A binder for the peptidyl-prolyl isomerase FKBP1A faced two kinds of chemistry at one site: a hydrophobic cavity lined with aromatic residues, and a rim bearing both acidic and basic side chains. An antibody Fv directed at this site was varied stepwise, with each new design made from the best design so far. All structures and binding outcomes described here were computed predictions, not measurements.

The target sequence was: MGVQVETITEGDGRTFPKKGQTVVVHYVGSLENGKKFDSSRDRNKPFKFIIGRCEVIRGWEEGVAQMSVGQRARLTCSPDFAYGATGHPGIIPPNATLTFDVELLRLE

The starting Fv was: VH: EVTLKESGPALVKPTQTLTLTCTFSGFSPKGFPTQDGWIRQPPGKALEWLANIWTDDDKDYNPSLKNRLTISKDTSKNQVVLTMTNMDPVDTATYYCARGSFRILYVWGQGTMVTVSS VL: DIQMTQSPSSLSASVGDRVTITCLASEDIDEALAWYQQKPGKAPKLLIYAADTLHSGVPSRFSGSGSGTDYTLTISSLQPEDFATYYCQQYMTDPMTFGGGTKVEIK

Modelled complex:
Amino acid sequence: MGVQVETITEGDGRTFPKKGQTVVVHYVGSLENGKKFDSSRDRNKPFKFIIGRCEVIRGWEEGVAQMSVGQRARLTCSPDFAYGATGHPGIIPPNATLTFDVELLRLE
Amino acid sequence: EVTLKESGPALVKPTQTLTLTCTFSGFSPKGFPTQDGWIRQPPGKALEWLANIWTDDDKDYNPSLKNRLTISKDTSKNQVVLTMTNMDPVDTATYYCARGSFRILYVWGQGTMVTVSS
Amino acid sequence: DIQMTQSPSSLSASVGDRVTITCLASEDIDEALAWYQQKPGKAPKLLIYAADTLHSGVPSRFSGSGSGTDYTLTISSLQPEDFATYYCQQYMTDPMTFGGGTKVEIK
């Protein structure tokens, strides 16, 4: 239960997001069966959010906070840390575990 | 459930600027980018994507029309607005707004027919 | 831009027929492909995304397949409500582009 963070590429090990900072990432989101449902890399545009404001699913709030700048990691989010029993109509099923390949590009 | 409705003029003259408004009701899924955009379809022809605006206010435009298009949103009114300058009879089409999540356009408005003629 | 070439442009079929529609992308789109159904005077409706995943509420007679550049929509047993125009769309890169459409008509 929760979010599991598995490093793909190490970051700097010292620059971590703090509540209120803008986080800039690339990501690829997949369903449990491996099917991609979203990718910032495909649109060639990094995604930005302010950490600590609940702008993203809980798995990202907690998972990205554990990453240092330059790190690329696989985040595995249990349903209660993602879209839960509701899901996203027609795209994310109810009670879905989601996997994200996230690269923390920078803080702003 | 989210629903979308287009509004704007049914007839414009060549060279005029078209302004279309999409009003949506219902919820946006939290936690990931939602895109709202515009697609048009000339009579008897294929669909053509025009523009979209993301929840973080990032905007994308069809490069062939970029100099003529502006997309914006008014979150207080739950509206997305498309402006298209220098209208020409070849721009006669049905204009749809659509909402996507994860780049997948899962709900469309009913469309509004715009005729460009003198 | 990634061009989507859809074939055939039209077909005639009877209720109960198996119908196959193809969509070719000018570049590898890594299954970032959607199919839409459009009936006259109506907006398109999403049928399939990610090449083979049915949108909620879509009947199981619809299926999608393909990879790389080659994609197929299949209707296993055509029903009266399936006479419509079908469009593929790639969402791999901007601009998002649509196929030219396939009109499925009653024979």

Binder residues carry the prefix H: (heavy chain) or L: (light chain), and target residues carry none. Numbering is sequential along each chain.

Swapping in L:M92H, in CDR-L3, was predicted to leave the Fv about as good a binder as before. Histidine lay against D42 as methionine had, suggesting that either could supply this rim contact. The starting design was retained.

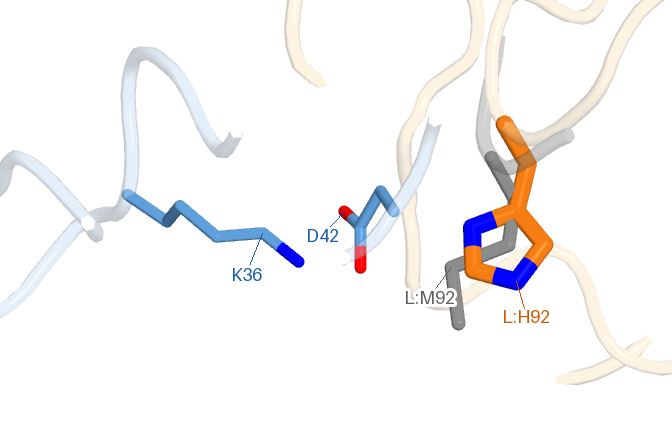
L:M92H is shown near K36 and D42, with the old side chain gray, the new one orange and target residues blue. These views use one predicted model apiece and draw its polar contacts as dashes; the text follows the consensus of the predictions, so the two can differ.

With H:D58E in CDR-H2, predicted affinity was lower. Aspartate had rested against K45 and formed a salt bridge with it. Glutamate kept the charge but could not be placed reliably, so a poor fit of the longer side chain was only a possible explanation. Aspartate stayed.

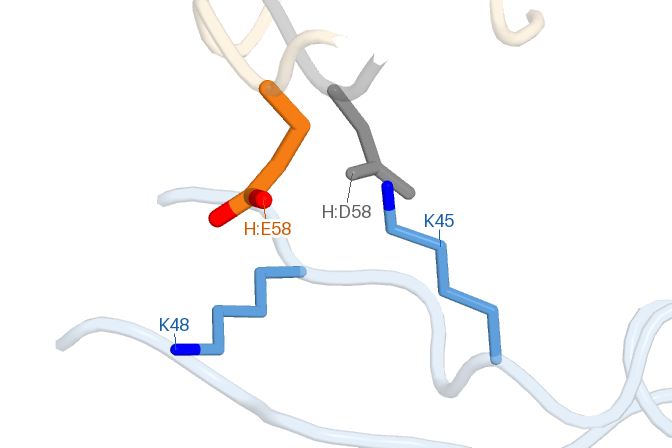
H:D58E is shown with K45 and K48.

Carrying H:S101L in CDR-H3, the binder formed a modelled interaction that roughly matched that of the best design so far. Serine had touched H88 and hydrogen-bonded to it, whereas leucine met I91, and neighbouring H:F102 lost contact with I91 and I92. The new hydrophobic contact may simply have offset these losses, and the substitution was not kept.

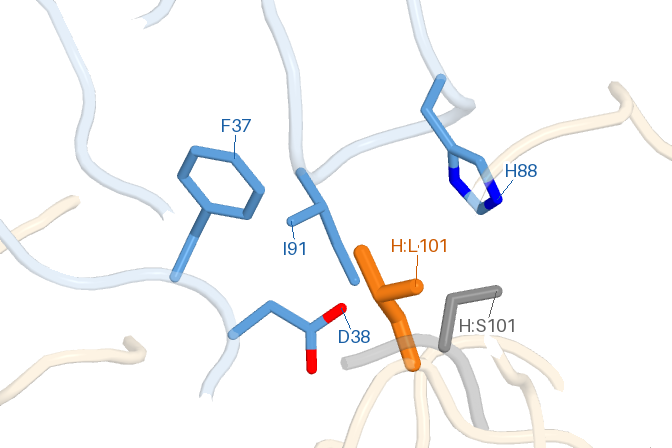
H:S101L is shown with F37, D38, H88 and I91.

L:A32W, in CDR-L1, was predicted to benefit binding. Alanine had made no persistent contact, but tryptophan spread across K36, F37, D38, S39 and D42 and formed a hydrogen bond to D42. The indole offered both a broad face and an NH donor, which apparently outweighed the lost contacts of H:W54 with R43 and L:M92 with D42. This became the best design so far.

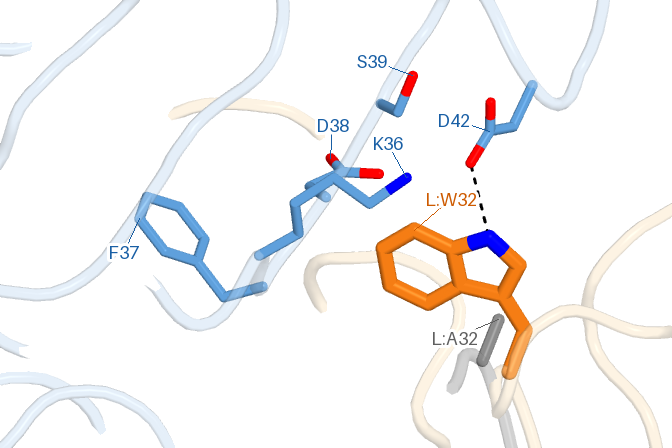
L:A32W is shown with K36, F37, D38, S39 and D42.

Weaker binding was computed for L:W32L at the same position. Leucine had no well-defined placement where tryptophan had covered K36 through S39 and D42. Like alanine, it lacked the ring surface and side-chain donor, consistent with a preference for one or both. Tryptophan was retained.

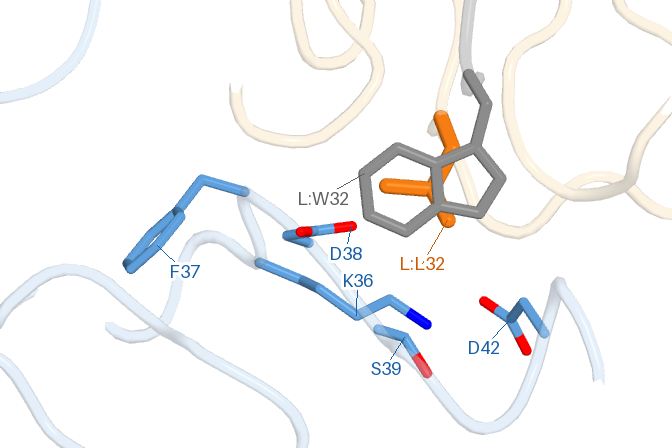
L:W32L is shown with K36, F37, D38, S39 and D42.

Once H:K30F and H:F32Y were made in CDR-H1, the binder was expected to grip the target far more loosely. The lysine had only grazed Y83, while H:F32 had contacted F100 in the cavity. Neither replacement could be positioned with confidence, and the loss could not be assigned to either alone. Both were discarded.

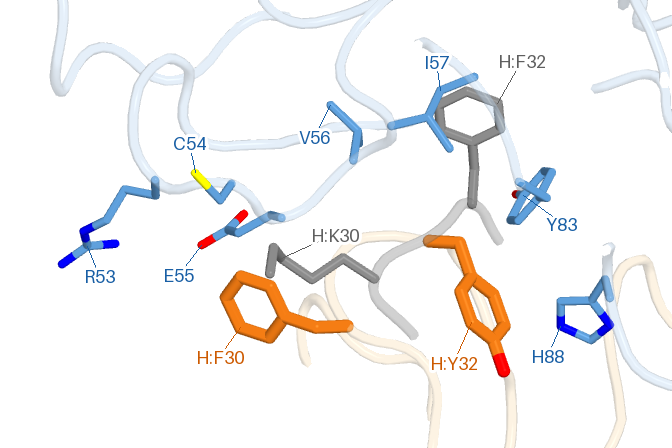
H:K30F and H:F32Y are shown with R53 through I57, Y83 and H88.

Introducing H:T34D in CDR-H1 together with L:M96F in CDR-L3 made the Fv a stronger predicted binder. Neither position touched the target consistently, before or after. Elsewhere, H:K30 gained a hydrogen bond to the C54 backbone and another from its own backbone to Y83, and H:W54 returned to R43. An indirect effect on loop conformation was plausible, although the separate contributions were unknown. Both substitutions were carried forward.

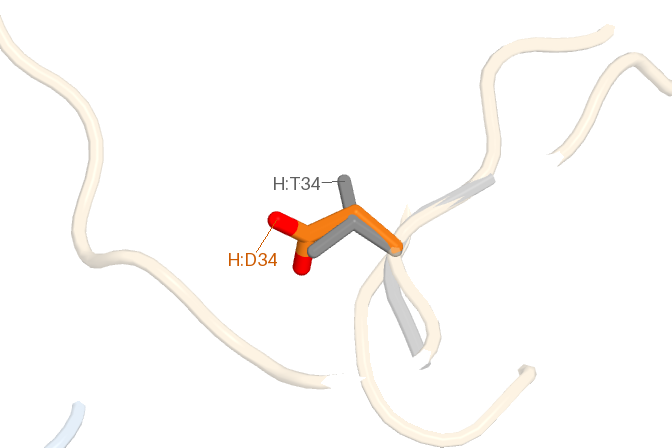
H:T34D is shown, with no target residue close enough to be drawn.

With H:Y106V in CDR-H3, computed affinity was much lower. Tyrosine had lain against H88 and I91, whereas valine only brushed P89 and I91. The contact of H:P29 with P89 and the backbone hydrogen bond of H:K30 to Y83 also disappeared. The short, branched side chain probably could not cover this target loop as the ring had, and it was rejected.

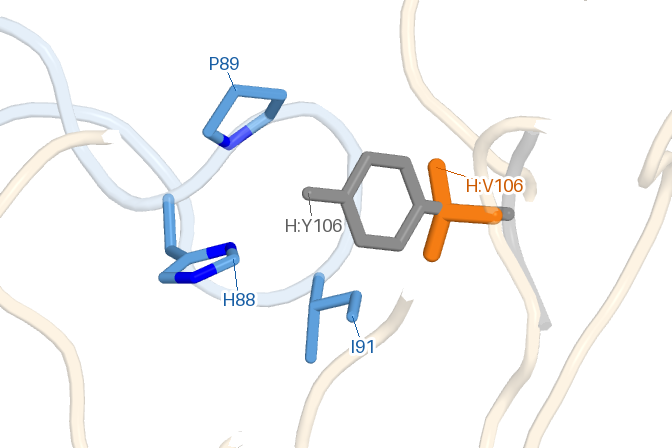
H:Y106V is shown with H88, P89 and I91.

Bearing H:Y106D and L:M92F, the binder formed a far weaker predicted interaction than the best design so far. Neither new residue adopted a reliable position. Methionine had scarcely reached D42 and R43, while tyrosine had covered H88 and I91. Loss of that ring would fit the valine result, but a cost from L:M92F could not be excluded. Neither was kept.

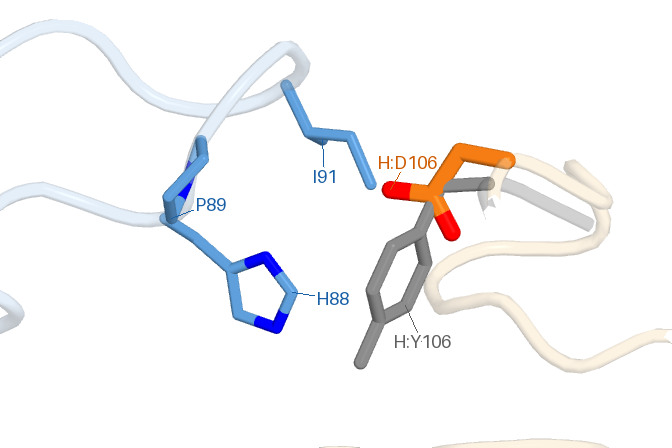
H:Y106D is shown with H88, P89 and I91.

The combination of H:S101G in CDR-H3 and L:D52Y in CDR-L2 was predicted to be strongly detrimental. Glycine gave up the hydrogen bond to H88 and merely skimmed H88 and I91, while tyrosine forfeited the salt bridge to K35 without finding a lasting contact. The H:R103 salt bridge to D38 and the L:A50 backbone hydrogen bond to K35 also went. These polar losses probably explained the result, though their shares were unresolved, and the pair was dropped.

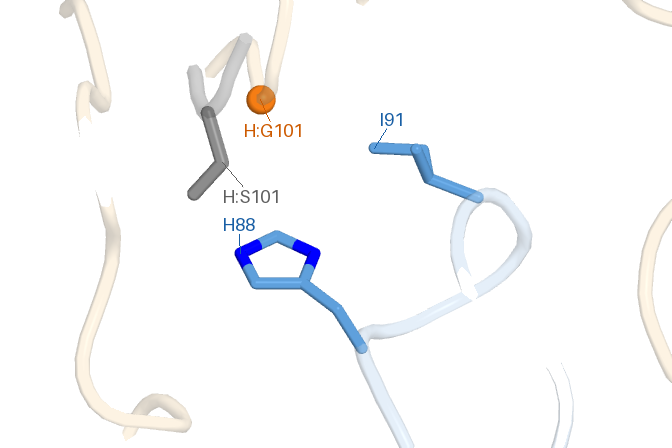
H:S101G is shown with H88 and I91.

Weaker binding was computed for H:P29L with H:F32Y, both in CDR-H1. Leucine still touched H88 but lost the backbone hydrogen bond to it and the contact with P89. Phenylalanine had nestled among F47, V56, I57, W60 and F100, whereas tyrosine met F37, Y83 and F100. H:K30 also lost its bond to Y83. The added hydroxyl may have suited the nonpolar cavity poorly, but its effect was not isolated. Both substitutions were set aside.

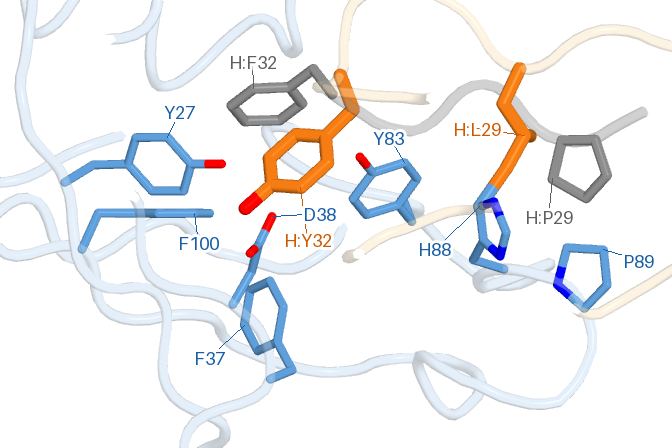
H:P29L and H:F32Y are shown with Y27, F37, D38, Y83, H88, P89 and F100.

After L:D94P in CDR-L3, the binder was expected to hold the target about as tightly as before. Neither residue engaged the target steadily. H:K30 lost its hydrogen bonds to C54 and Y83, suggesting that these were not decisive. Aspartate was retained.

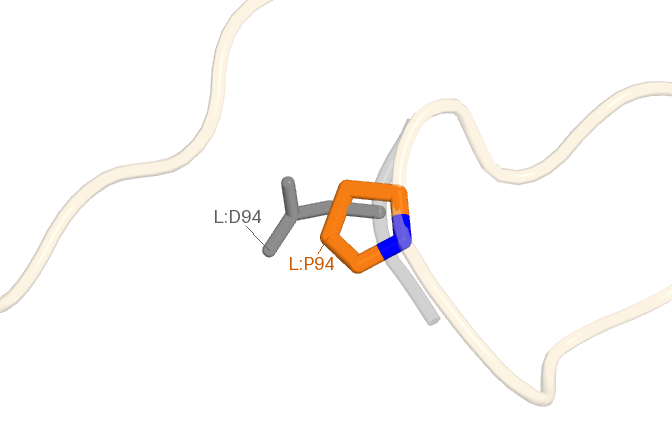
L:D94P is shown, with no target residue near enough to appear.

Swapping in H:F32Y and L:M92H left a weaker predicted binder. Of phenylalanine's five cavity partners, tyrosine kept only V56, and the H:K30 bond to Y83 was again lost. Histidine, like methionine, only grazed D42 and R43. Because L:M92H alone had been about neutral, albeit in an earlier background, the tyrosine was the likelier cause. The pair was not adopted.

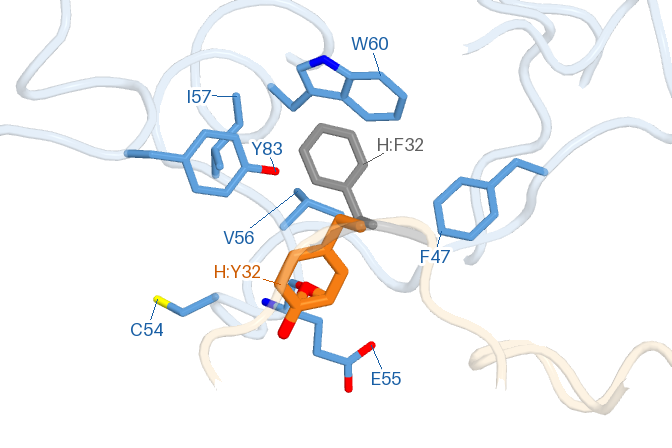
H:F32Y is shown with F47, C54 through I57, W60 and Y83.

Once L:P95V was in CDR-L3, predicted affinity was higher. Neither proline nor valine made a sustained target contact, and H:K30 lost its hydrogen bond to C54, so the contacts did not explain the gain. The substitution was carried forward.

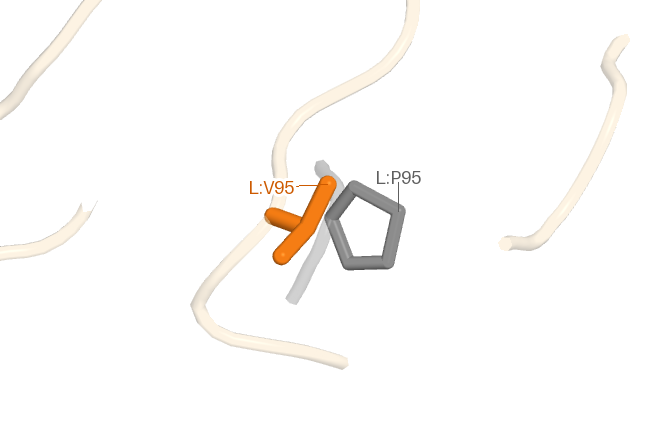
L:P95V is shown, with no target residue close enough to be drawn.

Carrying L:T53D and L:H55F in CDR-L2 along with L:M92H, the binder formed a stronger modelled interaction than the best design so far. Threonine had hardly reached K35, whereas aspartate formed a salt bridge with it, alongside that of L:D52. Phenylalanine rested on G90 as histidine had, and L:H92 lightly touched D42 and R43 where methionine had leaned on D42. H:K30 regained its bond to C54, and L:D30 met D42 but lost its salt bridge to K36. The bridges from H:D58 and H:D60 to K45 were also lost. The extra charge pairing at K35 plausibly helped, but no substitution could be credited alone. All three were kept.

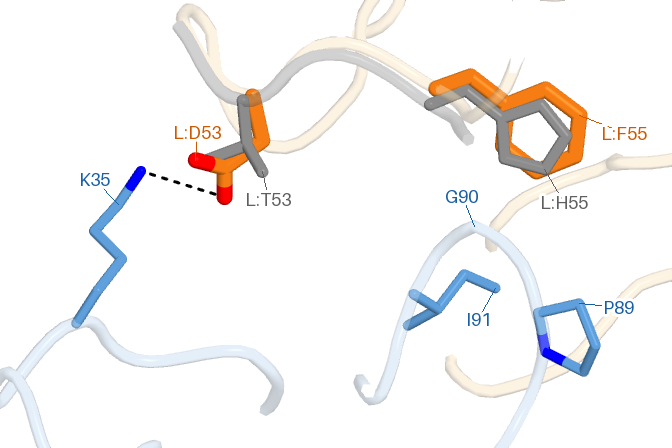
L:T53D and L:H55F are shown with K35, P89, G90 and I91.

The best design overall thus combined H:T34D, L:A32W, L:T53D, L:H55F, L:M92H, L:P95V and L:M96F. It was predicted to bind far better than the starting Fv, with a confidently modelled interface.

Its sequence was: VH: EVTLKESGPALVKPTQTLTLTCTFSGFSPKGFPDQDGWIRQPPGKALEWLANIWTDDDKDYNPSLKNRLTISKDTSKNQVVLTMTNMDPVDTATYYCARGSFRILYVWGQGTMVTVSS VL: DIQMTQSPSSLSASVGDRVTITCLASEDIDEWLAWYQQKPGKAPKLLIYAADDLFSGVPSRFSGSGSGTDYTLTISSLQPEDFATYYCQQYHTDVFTFGGGTKVEIK

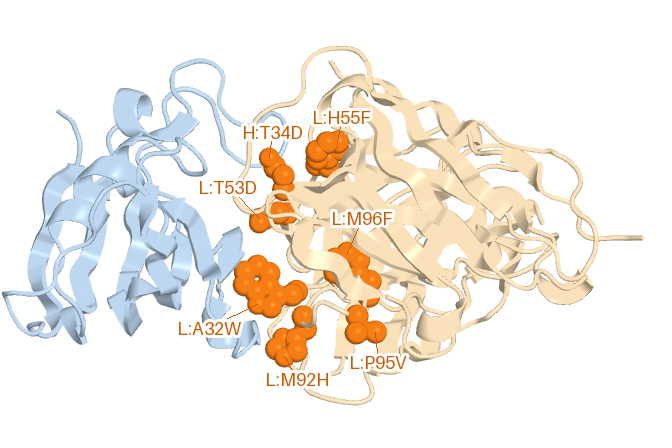
The final complex is shown with the target pale blue, the binder pale orange and side chains differing from the start as orange spheres.

Taken together, the predictions favored an interface carried by aromatic side chains: phenylalanine at H:32 in the cavity, tyrosine at H:106 against the H88 loop, and tryptophan at L:32 across K36 through S39 with a hydrogen bond to D42. H:F102 and L:Y49 added further aromatic contacts but were never varied. At the rim, the favored design placed aspartates at L:52 and L:53 beside K35 and kept serine at H:101 bonded to H88, although leucine was tolerated there. Substitutions without direct contact, L:P95V and the pair H:T34D and L:M96F, were also favored. The predictions argued against smaller, nonaromatic residues at L:32 or H:106 and against glutamate at H:58. From combined substitutions only, they also disfavored adding a hydroxyl at H:32 and removing the polar contacts of H:S101 and L:D52 together.